User: How does a nanobody grip a surface where charged carboxylates, which are costly to strip of water, lie beside hydrophobic side chains? The target is a polymerase beta nucleotidyltransferase domain-containing protein from Pontiella desulfatans.

Target sequence: MAFGLTDKDIELIRSAIEQHREIDEVLVFGSRAMGNHKVGSDVDLAVKGNGVSLRTISSLSSRLNEEAPLPYQFDVIDYATIDTPALIEHIDVHGKALYQRKERAE

Starting nanobody: EVKLVESGGGLVQPGGSLRLSCAASGSDSNLYLMGWYRQTPGKQRDLVADILRSGTTFYGDSVKGRFTISRDNTKNTVYLQMNSLKPEDTAVYYCYGRNHFGTHYWGQGTQVTVSS

The predicted pose of the binder on its target:
Amino acid sequence: MAFGLTDKDIELIRSAIEQHREIDEVLVFGSRAMGNHKVGSDVDLAVKGNGVSLRTISSLSSRLNEEAPLPYQFDVIDYATIDTPALIEHIDVHGKALYQRKERAE
Amino acid sequence: EVKLVESGGGLVQPGGSLRLSCAASGSDSNLYLMGWYRQTPGKQRDLVADILRSGTTFYGDSVKGRFTISRDNTKNTVYLQMNSLKPEDTAVYYCYGRNHFGTHYWGQGTQVTVSS
Repeated sequence: MAFGLTDKDIELIRSAIEQHREIDEVLVFGSRAMGNHKVGSDVDLAVKGNGVSLRTISSLSSRLNEEAPLPYQFDVIDYATIDTPALIEHIDVHGKALYQRKERAE
Repeated sequence: EVKLVESGGGLVQPGGSLRLSCAASGSDSNLYLMGWYRQTPGKQRDLVADILRSGTTFYGDSVKGRFTISRDNTKNTVYLQMNSLKPEDTAVYYCYGRNHFGTHYWGQGTQVTVSS
């Protein structure tokens, strides 16, 4: 059980991410990446990828929070839009990959 | 549109304590990141503390160990407990918020003065 998530939870999250070809990587950050989360803490996800947009973030957030059978609240943000140095450093140092798009032919 | 309203500033003696509050209101006021920045005349705003909706906190070096940020997501309110106050903590303290899409919000600021 990684990040306080079951293997089934992780499968569902990855499946939702996979539907967005513009996403290259998703990192868990915050308390779940640090291993010190409280029960019921939100799942903080930083999304990386060329072409990630407001539509990407809104659609993934809706899928995870409203549609998928997941009992968590997700905070989905676009890494490229972060302009707070402390948060950037936190994600860069403590963020853990939940999803990485496999290398492949175009 | 989101509005941030600060309260709790004032005059306090060195070594004393203050608690600041900031409430977010308006449409979509459940902000991803909330926090506090402070400014002295002639300087840029410096990070005091930030807190994510999930509870993870970040502190400026000069306040770490003395200040504690917290939030109540049901009230869309962030708090700053300031202990062991020093004269160099004297500044205007601004509430800050950011939504998931990168929009920033600032309060009007509240004065904190640490003096005998």

Expert: It needs polar partners for the charges and a close fit elsewhere. Every structure and every gain, loss or tie here is computed, not measured. Numbering is sequential along each chain, with no antibody scheme.

Initially, the binder's CDR2 loop meets target Asp42, Asp44 and Asp75 and the helix bearing Leu87. CDR1 lies against target Phe29 and Ile77, while CDR3 reaches target Asp75, Asp83 and Leu54.

User: In the first trial, is binding preserved, improved or reduced with threonine in place of the binder's His100, in CDR3?

Expert: Reduced, in the prediction. Histidine hydrogen-bonds to target Asp75, whereas threonine touches Val76 and Ile77 instead, probably too short to supply that bond. Binder Tyr32 also trades target Phe29 and Asp75 for Leu87.

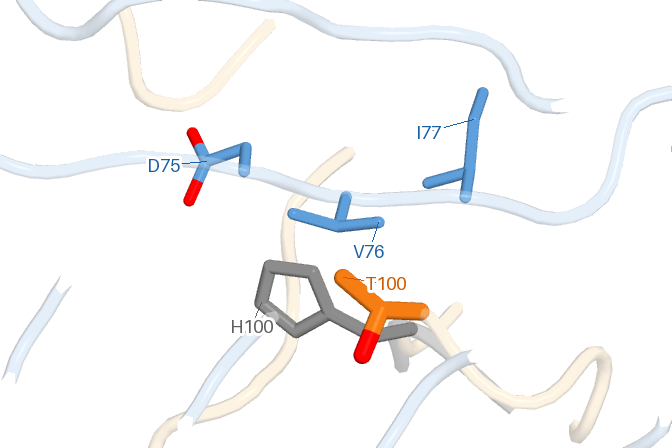
Threonine (orange) in place of His100 (gray), with target Asp75, Val76 and Ile77 (blue). Here and below, any dashes link polar atoms that lie close in one sampled model; the text follows the consensus of the predictions, so the two can differ.

User: Is the variant with arginine in place of Ser54, in CDR2, worse than the parent sequence, the best so far?

Expert: Yes, it is predicted to be far worse, with no reliable binding arrangement. Serine fits against target Asp42 and hydrogen-bonds to Asp44. Arginine's charge suits them, so its bulk may be the problem.

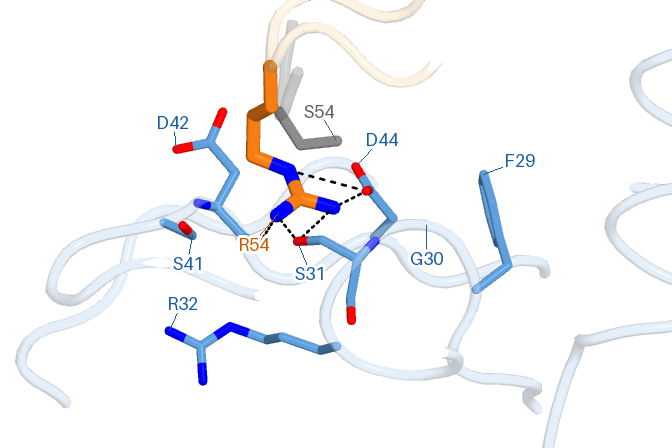
Arginine in place of Ser54, near target Asp42 and Asp44.

User: Tighter, looser or the same with alanine in place of neighboring Arg53?

Expert: Much looser, as modelled, and the placement becomes uncertain. Arginine forms salt bridges with target Asp42 and Asp75, which a methyl group cannot replace.

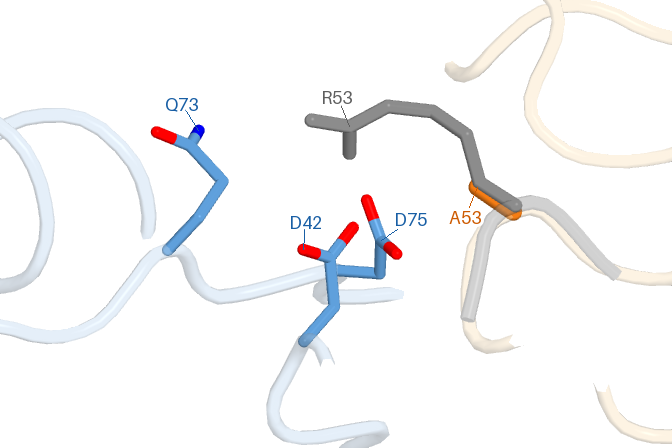
Alanine in place of Arg53, overlaid on the parent's pose, with target Asp42 and Asp75.

User: Weaker or stronger with tyrosine in place of Phe58, in CDR2?

Expert: Far weaker by prediction, without a dependable pose. Phenylalanine rests against target Ala86, Leu87 and His90, a helical surface that may not accommodate an added hydroxyl.

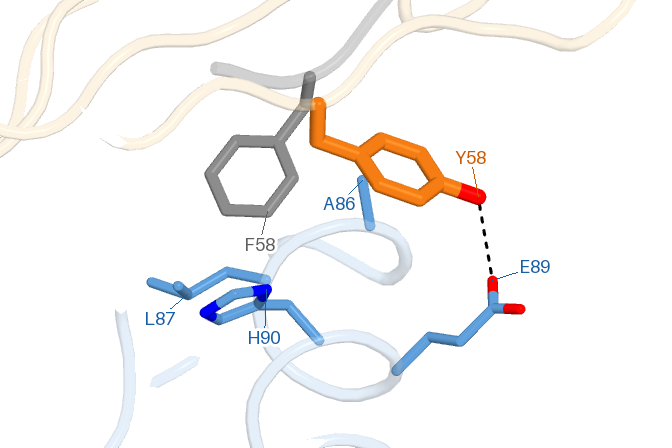
Tyrosine in place of Phe58, with target Ala86, Leu87, Glu89 and His90.

User: What happens to binding with lysine in place of His104, in CDR3?

Expert: Predicted binding is roughly preserved. A hydrogen bond to target Asp83 becomes a salt bridge, and binder Thr56 loses touch with target Gly30. The charge brings no evident net benefit, and the parent sequence stays.

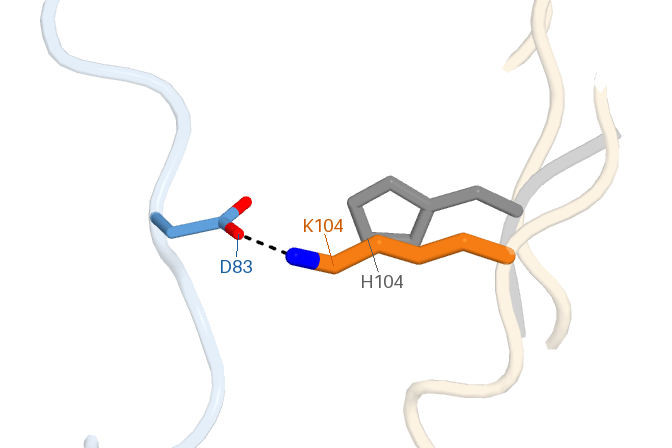
Lysine in place of His104, beside target Asp83.

User: Does leucine in place of Phe58 bind worse than the parent sequence?

Expert: Yes, far worse in the model, which finds no convincing pose. Leucine is hydrophobic but lacks the flat ring that covers target Ala86, Leu87 and His90. Together with tyrosine, this suggests a demand for both shape and nonpolar character.

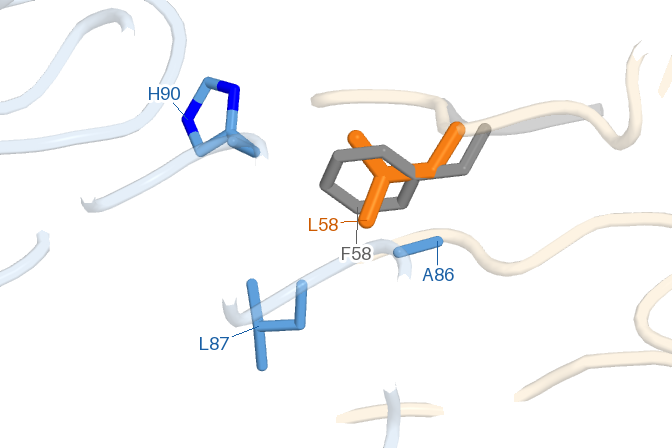
Leucine in place of Phe58, with target Ala86, Leu87 and His90.

User: What is the verdict on arginine in place of Tyr32, in CDR1?

Expert: Much looser predicted binding, with no trustworthy placement. Tyrosine contacts target Phe29, Asp75 and Ile77. Despite the nearby carboxylate, a flexible cation probably replaces the ring poorly.

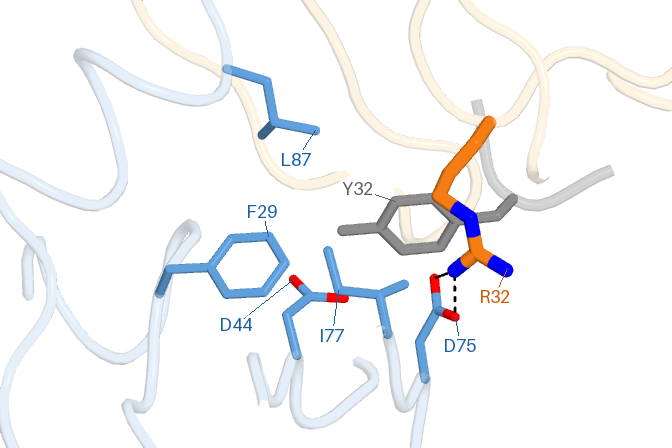
Arginine in place of Tyr32, near target Phe29, Asp75 and Ile77.

User: Weaker or stronger with glutamine in place of Ser54?

Expert: Far weaker, computationally, and no clear pose emerges. Glutamine can donate hydrogen bonds, but it may be too long for serine's spot against target Asp42 and Asp44.

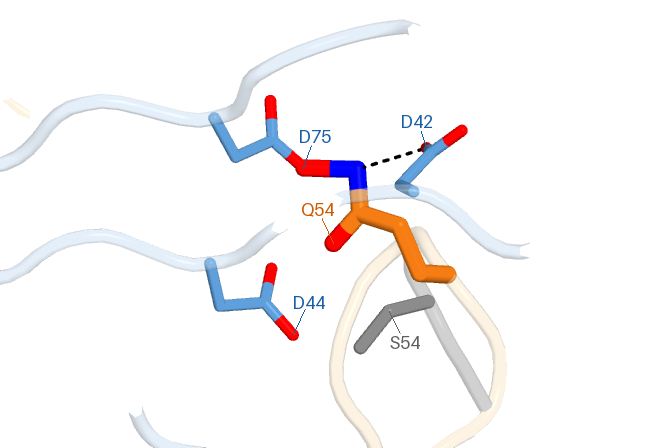
Glutamine in place of Ser54, with target Asp42, Asp44 and Asp75.

User: How does binding respond to lysine in place of Arg98, in CDR3?

Expert: It improves in the prediction, and Lys98 enters the parent sequence. Both residues hydrogen-bond to the backbone of target Thr81 and form a salt bridge with Asp83. Binder Tyr32 loses target Phe29 and Asp75, and binder Thr56 loses Gly30, so the contacts don't explain the gain.

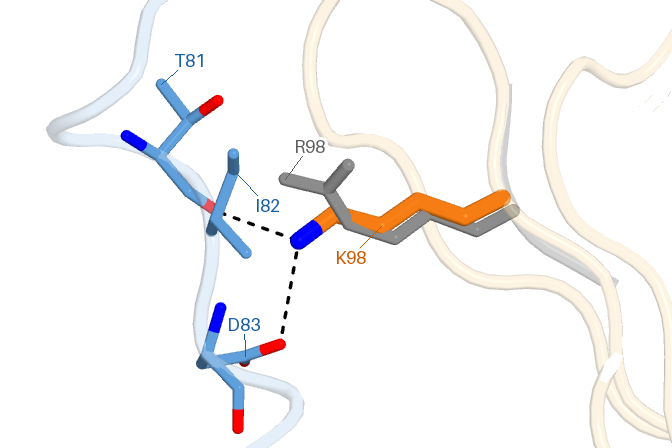
Lysine in place of Arg98, with target Thr81, Ile82 and Asp83.

User: Is isoleucine in place of Phe101, in CDR3, worse than this parent?

Expert: Yes, it is expected to bind far worse. The ring spans target Leu54, Ile57 and Ser58, while isoleucine reaches only Leu54. Binder His100 also loses target Ile77 and its hydrogen bond to Asp75, suggesting a disturbed loop.

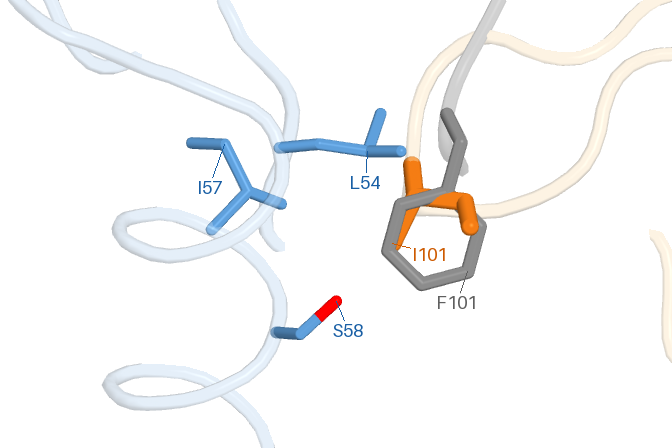
Isoleucine in place of Phe101, with target Leu54, Ile57 and Ser58.

User: Tighter, looser or the same with leucine in place of Tyr32?

Expert: Much looser, as predicted binding goes, and the pose is unresolved. In this parent, tyrosine lies against target Ile77 and Leu87. Neither leucine nor arginine stands in for it, so the ring's shape probably matters.

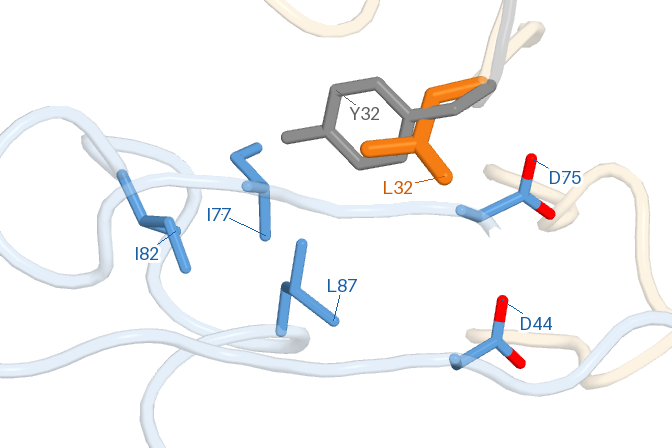
Leucine in place of Tyr32, near target Asp75, Ile77 and Leu87.

User: Weaker or stronger with isoleucine in place of Leu33, in CDR1?

Expert: Weaker, as computed. A glancing contact moves from target Thr84 to Leu87. Binder Tyr32 regains target Asp75, but binder Leu52 loses Phe29 and His100 loses Ile77. Branching nearer the backbone may nudge these neighbors.

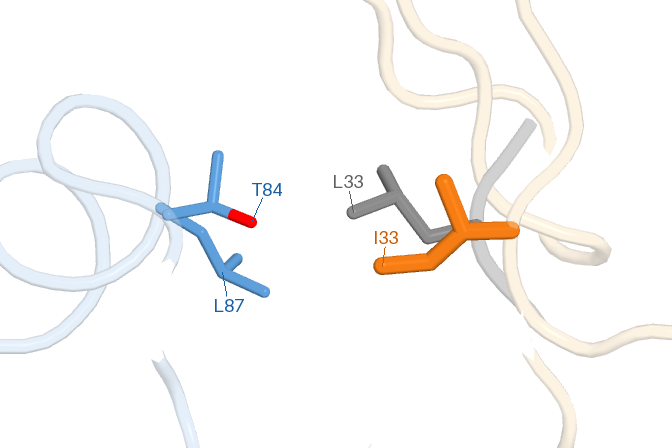
Isoleucine in place of Leu33, with target Thr84 and Leu87.

User: Is binding preserved, improved or reduced with aspartate in place of Phe101?

Expert: Improved, by prediction, so Asp101 is carried forward. It keeps only target Leu54 from the ring's contacts, and binder His100 loses Ile77. However, binder Tyr96 now hydrogen-bonds to target Asp83 and touches Thr84. The benefit may be indirect, through a repositioned CDR3.

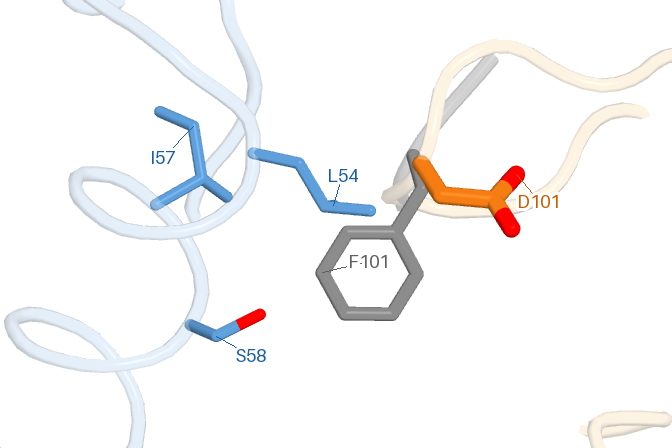
Aspartate in place of Phe101, with target Leu54, Ile57 and Ser58.

User: Is the variant with histidine in place of Ser54 worse?

Expert: Yes, far worse in the calculation, with no credible pose. Like arginine and glutamine, histidine is larger than serine, which points to limited room beside target Asp42 and Asp44.

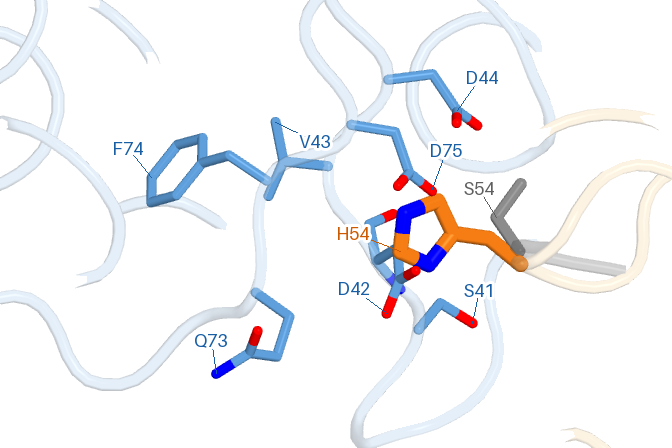
Histidine in place of Ser54, overlaid on the parent's pose, near target Asp42 and Asp44.

User: What is the verdict on leucine in place of Asp101?

Expert: Much looser in the model. Both touch target Leu54, but binder Tyr96 loses target Asp83 and Thr84. Matching a hydrophobic neighbor seems less valuable here than supporting those contacts.

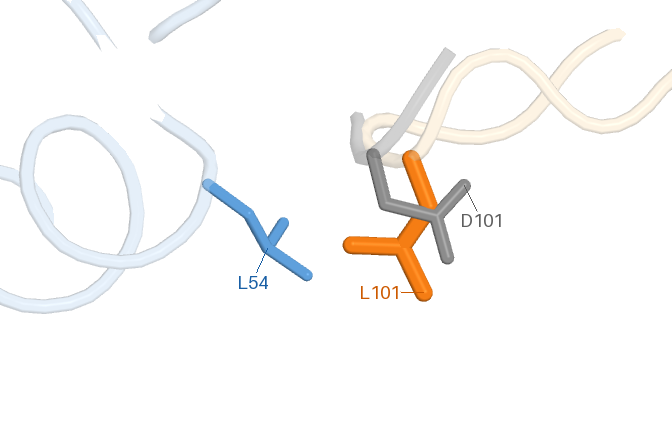
Leucine in place of Asp101, beside target Leu54.

User: Weaker or stronger with arginine back in place of Lys98?

Expert: Predicted binding is far weaker, with no well-defined pose. Arginine makes lysine's bonds to target Thr81 and Asp83 in the starting design, so the effect appears to depend on context. Perhaps the loop with Asp101 accommodates it less well.

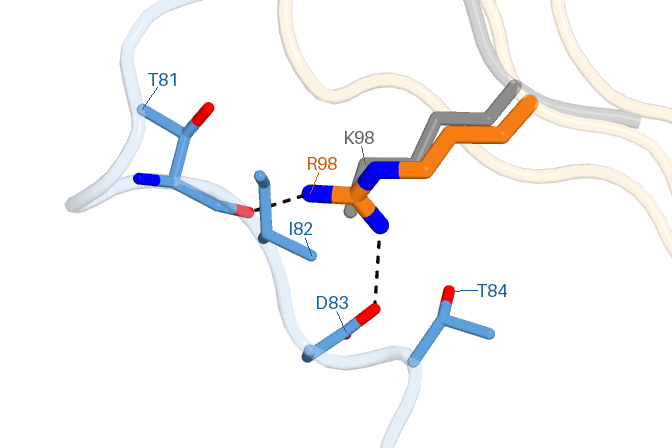
Arginine in place of Lys98, near target Thr81 and Asp83.

User: What happens to binding with serine in place of His104?

Expert: The prediction improves, and Ser104 joins the parent sequence. Serine keeps the hydrogen bond to target Asp83. A smaller donor may fit more easily, though the unchanged contacts leave the reason open.

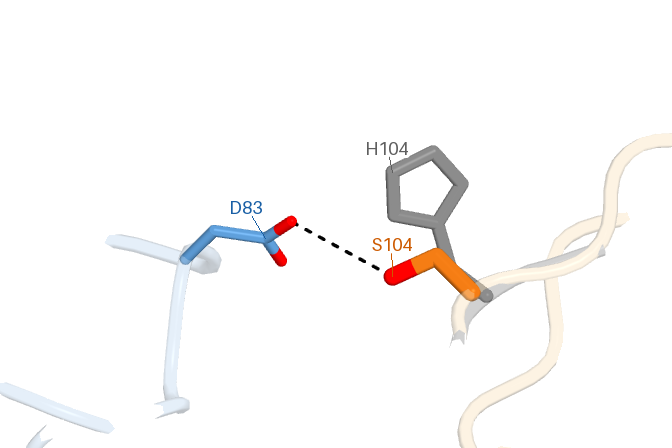
Serine in place of His104, beside target Asp83.

User: Is isoleucine in place of Leu52, in CDR2, worse than the parent sequence?

Expert: Yes, modelled binding is worse. Leucine spans target Phe29 and Leu87, while its isomer keeps only Phe29. Binder Leu33 also loses target Thr84, Ser54 its close fit against Asp42, and Ser104 its bond to Asp83. The altered branching seems to shift the wider interface.

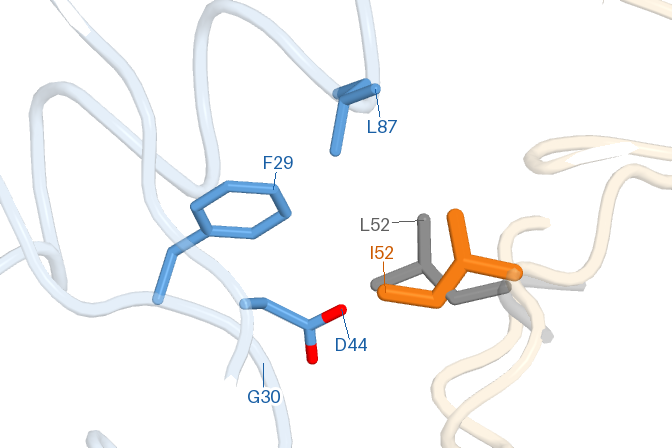
Isoleucine in place of Leu52, near target Phe29 and Leu87.

User: Tighter, looser or the same with asparagine in place of Ser104?

Expert: About the same, as predicted. Asparagine also hydrogen-bonds to target Asp83, although binder Tyr96 loses its own bond there. Ser104 stays.

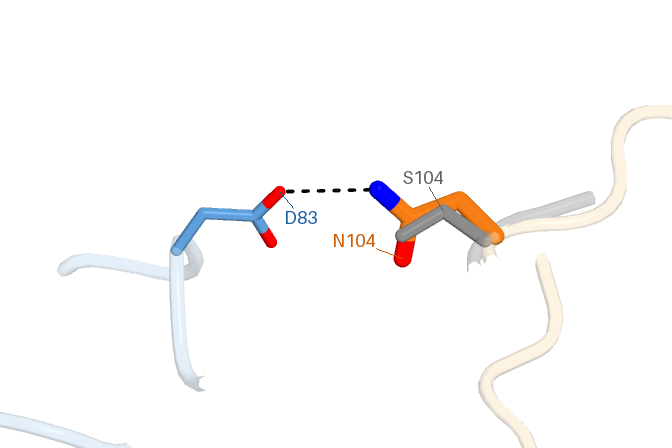
Asparagine in place of Ser104, beside target Asp83.

User: Which design is best overall?

Expert: The one with Lys98, Asp101 and Ser104. It is predicted to be far better than the start, with a confidently modelled interface.

Final sequence: EVKLVESGGGLVQPGGSLRLSCAASGSDSNLYLMGWYRQTPGKQRDLVADILRSGTTFYGDSVKGRFTISRDNTKNTVYLQMNSLKPEDTAVYYCYGKNHDGTSYWGQGTQVTVSS

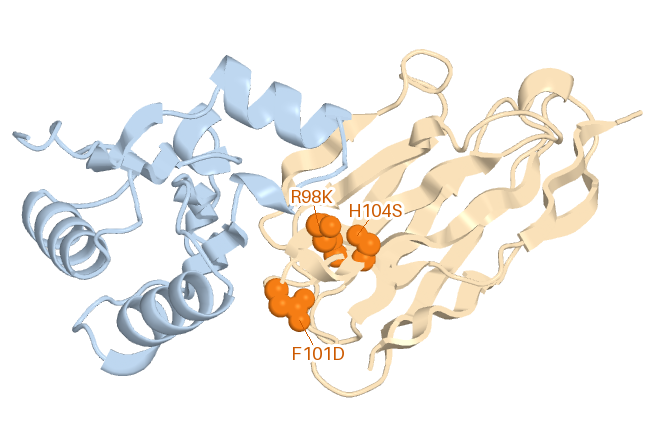
The final complex, with the target pale blue, the binder pale orange and the substituted side chains as orange spheres.

User: What does this target want from a binder?

Expert: The predictions favor well-fitted partners for its aspartates. Binder Arg53 bridges target Asp42 and Asp75, small Ser54 bonds to Asp44, and His100 bonds to Asp75. Target Asp83 is met by binder Tyr96, Lys98 and a compact donor at 104, serine or asparagine.

For the hydrophobic surfaces, they favor binder Tyr32 against target Ile77, Leu52 across Phe29 and Leu87, and Phe58 against Ala86, Leu87 and His90. At binder position 101, aspartate beats the hydrophobic residues tried.

They disfavor enlarging binder Ser54, removing Arg53, shortening His100, replacing Tyr32 or Phe58, putting isoleucine at 33 or 52, and restoring Arg98 alongside Asp101. Even an acidic site does not appear to reward positive charge without a good fit.